Antibody variants against a HigA family antidote protein

The starting design is an antibody Fv modelled against a bacterial HigA family addiction module antidote protein. Every structure and outcome here comes from computer prediction, with nothing measured in a lab.

Target sequence: MARTPIHPGEILADELEETGLSAKKLADMIDVPPNRLYQIIAGKRSMTADTALRLGQYFGMAADFWMNLQTAYELDLARQQNGKAIQRIPKRSETAEPRPAA

Starting design: VH: QVQLVQSGAEVKKPGASVKVSCKASGYTFTKSSIEWVRQAPRQGLEWMGEIDPLDADTQLNQKFKDRVTMTRDTSTSTVYMELSSLRSEDTAVYYCARLYATRGLDYWGQGTLVTVSS VL: DIVMTQTPLSLSVTPGQPASISCRSSQSLVSSDGDTNLYWYLHKPGQPPQLLIYELSNRFSGVPDRFSGSGSGTDFTLKISRVEAEDVGVYYCMQDFEGPYTFGGGTKVEIK

H: and L: mark the binder's heavy and light chains, each numbered sequentially, and target residues have no prefix. The light chain surrounds K24 and also touches S22 and K25. CDR-H3 lies against D28 and P34, CDR-H1 against D31 and P33, and the acidic CDR-H2 against N35, R36 and R45. Each variant is made from the best design so far, called the parent, and compared with it.

1. Problem: L:Y39 in CDR-L1 hydrogen bonds to K24. What does L:Y39E do? Solution: Predicted binding is far weaker, and the variant cannot be placed reliably. K24 already pairs with L:E55 and L:D96, so another acid may crowd negative charges together while giving up the ring's bulk.

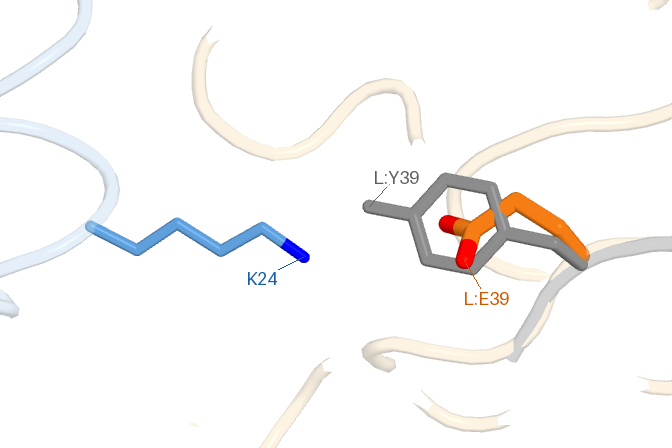
L:Y39E laid onto the parent's pose near K24, with the old side chain gray, the new one orange and target residues blue. Here and below, any dashes link polar atoms that lie close in one sampled model; a bond that most other predictions lack is treated as absent in the text.

2. Problem: H:D52 in CDR-H2 forms salt bridges with R36 and R45. How does H:D52E fare? Solution: It weakens predicted binding and leaves the pose uncertain. The charge is unchanged, so the extra methylene probably misplaces the carboxylate relative to the two arginines.

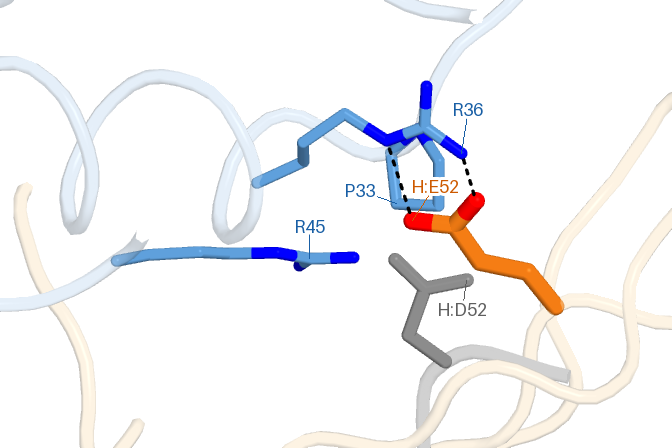
H:D52E with P33, R36 and R45.

3. Problem: H:L54 in CDR-H2 rests against R36. What follows from H:L54W? Solution: Predicted binding is about the same, so the parent stays. Tryptophan touches both R36 and D50. H:D52 trades packing against R45 for P33, and the H:T30 backbone loses its hydrogen bond to R36. The gains and losses may cancel.

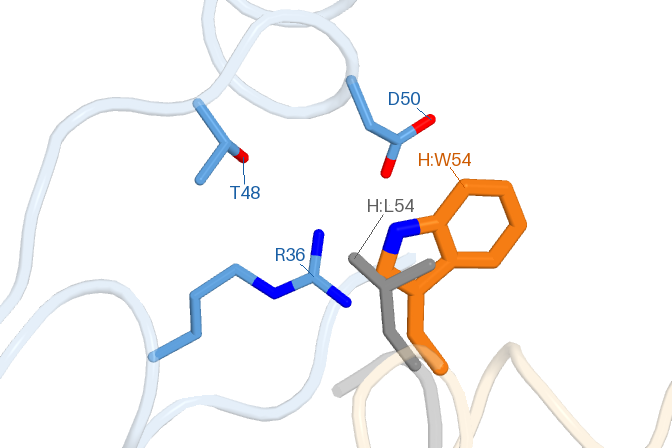
H:L54W with R36, T48 and D50.

4. Problem: H:T102 in CDR-H3 touches K25 and D28, while L:N37 in CDR-L1 hydrogen bonds to K24. What happens with H:T102S and L:N37Y together? Solution: The pair gives weaker predicted binding, with no dependable pose. Serine may offer too little packing surface, or tyrosine may crowd K24, but their effects cannot be separated.

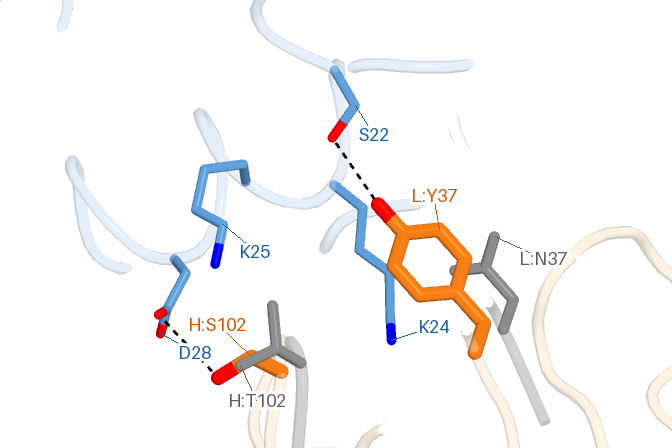
H:T102S and L:N37Y with S22, K24, K25 and D28.

5. Problem: H:A101 in CDR-H3 lies against D28. What is the effect of H:A101Y? Solution: Predicted binding is much weaker. There is no trustworthy structure to inspect, but a large ring plausibly cannot fit where a methyl group meets the target helix.

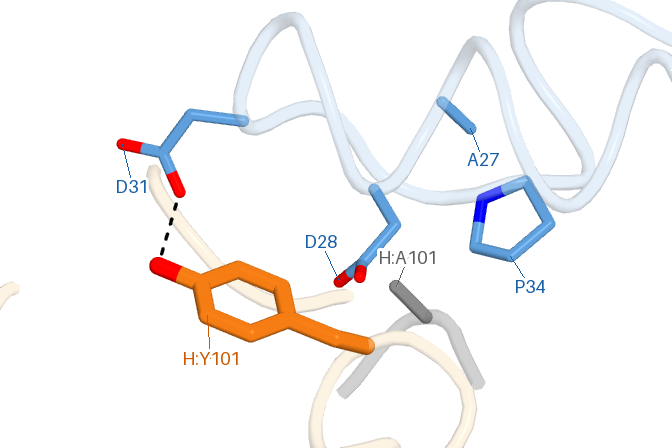
H:A101Y with A27, D28, D31 and P34.

6. Problem: H:D57 in CDR-H2 touches R45 and forms a salt bridge with it. How does H:D57V compare? Solution: Predicted binding is stronger, and this variant becomes the parent. Valine keeps the packing without the bridge. H:D52 now touches P33, H:L54 reaches D50, and L:D33 hydrogen bonds to the S22 backbone. With H:D52 and H:D55 already paired to R45, a third acid may be worth less than a nonpolar neighbour.

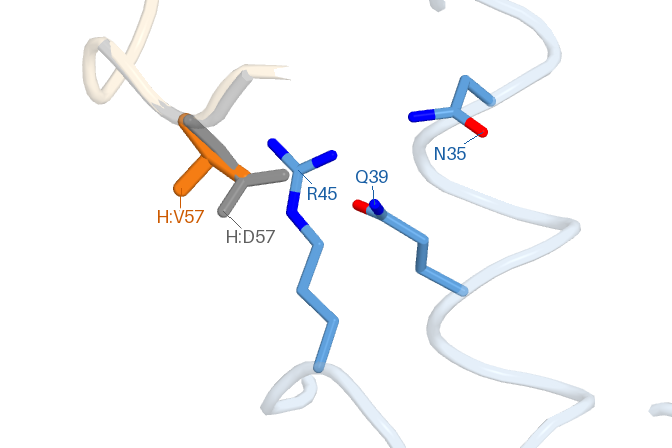
H:D57V with N35, Q39 and R45.

7. Problem: H:R103 in CDR-H3 only grazes D28. What does H:R103K do? Solution: Predicted binding hardly changes, and the parent is kept. Lysine makes no consistent target contact, and L:D33 loses its bond to the S22 backbone. Either positive side chain seems acceptable at this peripheral site.

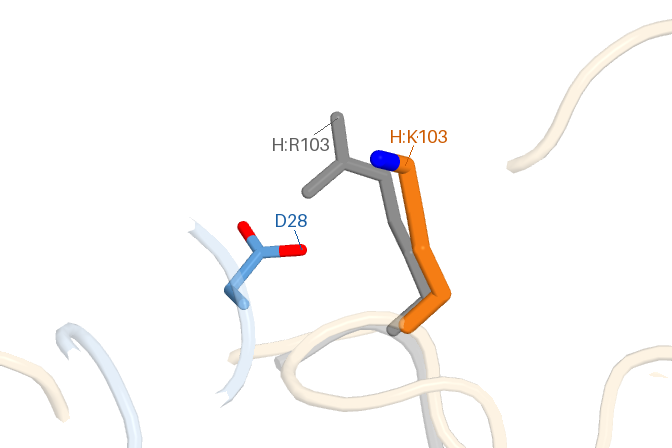
H:R103K with D28.

8. Problem: H:L54 now contacts R36 and D50. What comes of H:L54Y? Solution: The edit strengthens predicted binding and is carried forward. Tyrosine keeps both partners, while H:E50 loses its hydrogen bond to N35. A flat ring with a polar tip may suit this charged patch. The contacts do not explain why tryptophan brought no gain, though it is bulkier and was tried in a different parent.

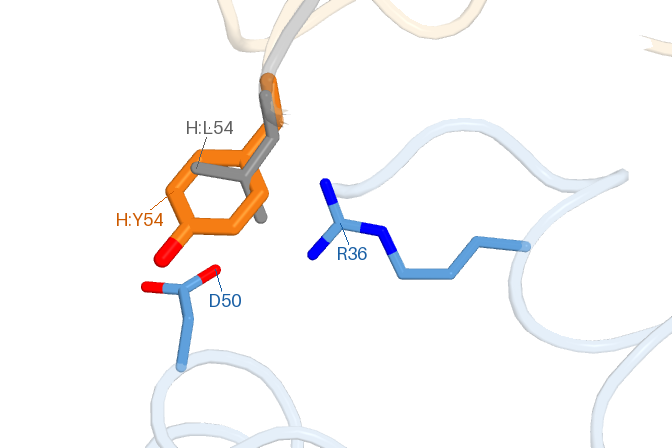
H:L54Y with R36 and D50.

9. Problem: H:S33 in CDR-H1 sits against the target's P33. How does H:S33D fare? Solution: Predicted binding becomes far weaker. Aspartate still touches P33 and H:T102 gains contact with D28, so the contacts alone do not explain the drop. Burying a charge against proline, near the acidic CDR-H2, is a likely cost.

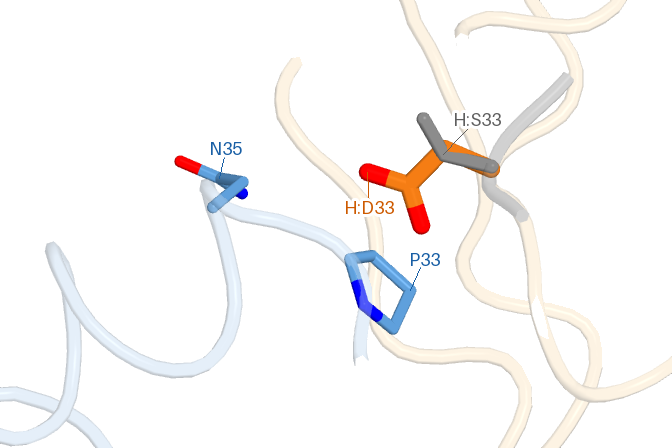
H:S33D with P33 and N35.

10. Problem: In CDR-H3, H:Y100 brushes D28 and H:T102 now leans on K24. What do H:Y100K and H:T102I do together? Solution: Stronger predicted binding makes this the new parent. H:K100 forms a salt bridge with D31, H:I102 lies against K24 and D28, and H:A101 gains contacts with A27 and P34. Both charge pairing and fuller packing could help, and neither edit can be credited alone.

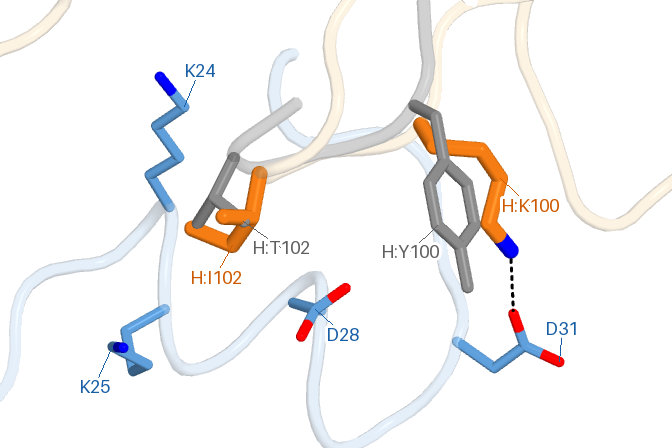
H:Y100K and H:T102I with K24, K25, D28 and D31.

11. Problem: H:Y54 touches R36 and D50, and H:V57 touches R45. What follows from H:Y54L with H:V57Y? Solution: Predicted binding is weaker. Leucine keeps both partners, and H:Y57 reaches Q39 as well as R45. H:E50 regains its bond to N35, but H:D52 loses P33 and the H:T58 backbone loses a hydrogen bond to Q39. Undoing variant 8 probably contributes, so the effect of H:Y57 itself is unclear.

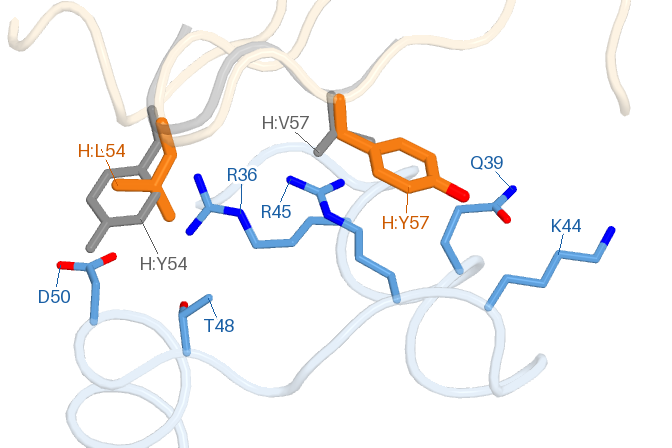
H:Y54L and H:V57Y with R36, Q39, R45 and D50.

12. Problem: H:T30 in CDR-H1 now has only marginal contact with R36. What does H:T30L change? Solution: Predicted binding stays roughly level, and the parent stands. Leucine also just skims R36, suggesting that this side chain adds little to the interface.

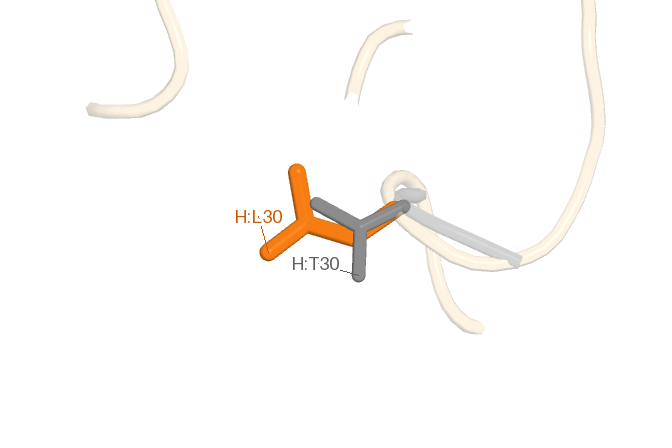
H:T30L, with no target residue near enough to draw.

13. Problem: H:D52 touches P33 and forms salt bridges with R36 and R45. How does H:D52Q compare? Solution: The result is much weaker predicted binding. Glutamine touches P33 and N35 and hydrogen bonds to Q39 and R45, but both bridges vanish and H:Y54 loses R36. Nearby hydrogen bonds to N35 and Q39 also rearrange. Neutral bonds apparently cannot replace a negative charge shared by two arginines.

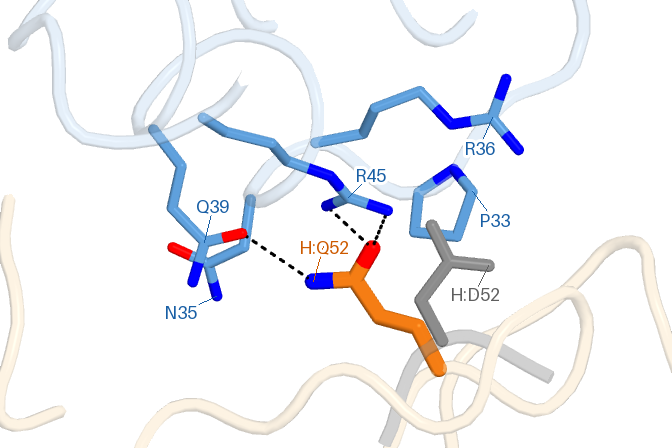
H:D52Q with P33, N35, R36, Q39 and R45.

14. Problem: H:I102 lies against K24 and D28. What happens with H:I102G? Solution: Predicted binding weakens. Glycine scarcely reaches D28 and L:D35 loses its salt bridge with K25, although H:E50 bonds to N35 again. Removing the side chain probably sacrifices packing and loosens the loop.

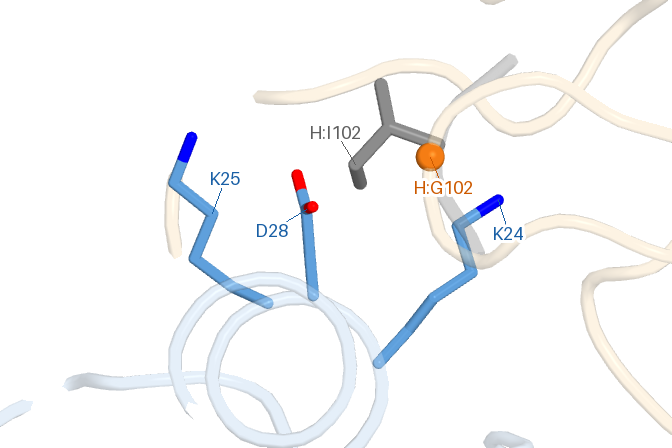
H:I102G with K24, K25 and D28.

15. Problem: In CDR-H1, H:S32 grazes P33 and H:S33 rests against it. What do H:S32A and H:S33T do together? Solution: Predicted binding is weaker than the parent's. Both positions keep their contacts and H:E50 bonds to N35, but H:K31 loses packing with D31, as does H:D52 with P33. Threonine's extra methyl may nudge the loops away, though the alanine could also be responsible.

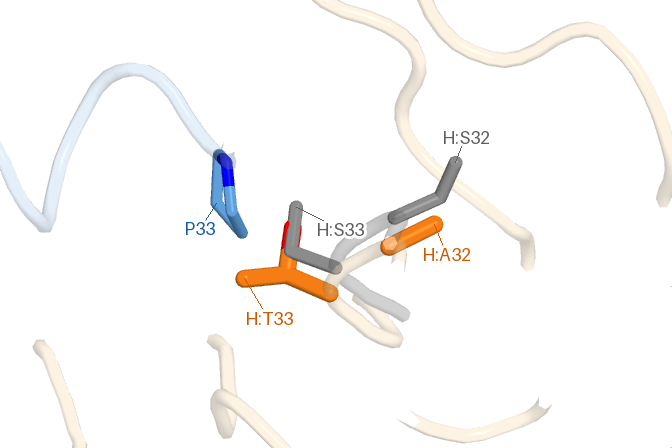
H:S32A and H:S33T with P33.

The best design overall is variant 10, which carries H:L54Y, H:D57V, H:Y100K and H:T102I. Its predicted binding is far stronger than the starting design's, and its interface is modelled with moderate confidence.

Final design: VH: QVQLVQSGAEVKKPGASVKVSCKASGYTFTKSSIEWVRQAPRQGLEWMGEIDPYDAVTQLNQKFKDRVTMTRDTSTSTVYMELSSLRSEDTAVYYCARLKAIRGLDYWGQGTLVTVSS VL: DIVMTQTPLSLSVTPGQPASISCRSSQSLVSSDGDTNLYWYLHKPGQPPQLLIYELSNRFSGVPDRFSGSGSGTDFTLKISRVEAEDVGVYYCMQDFEGPYTFGGGTKVEIK

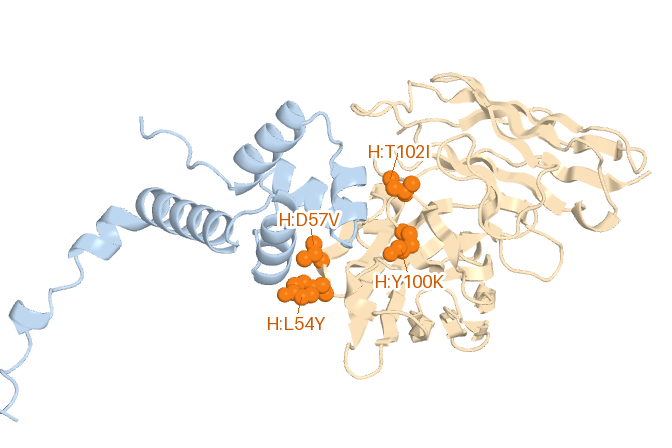
The final complex, with the target pale blue, the binder pale orange and side chains that differ from the start as orange spheres.

At R36 and R45, the predictions favor a short acid at H:52, tyrosine at H:54 and valine over aspartate at H:57, alongside the untested H:D55 salt bridge. Around P33 and P34, they favor small side chains, namely serine at H:33 and alanine at H:101. From K24 to D31, they favor a positive charge at H:100 combined with a branched nonpolar residue at H:102. K24 is also held by hydrogen bonds from L:N37 and L:Y39 and salt bridges from L:E55 and L:D96.

The predictions argue against adding acids at L:39 or H:33, lengthening or neutralizing H:D52, putting a large ring at H:101, and removing the side chain at H:102.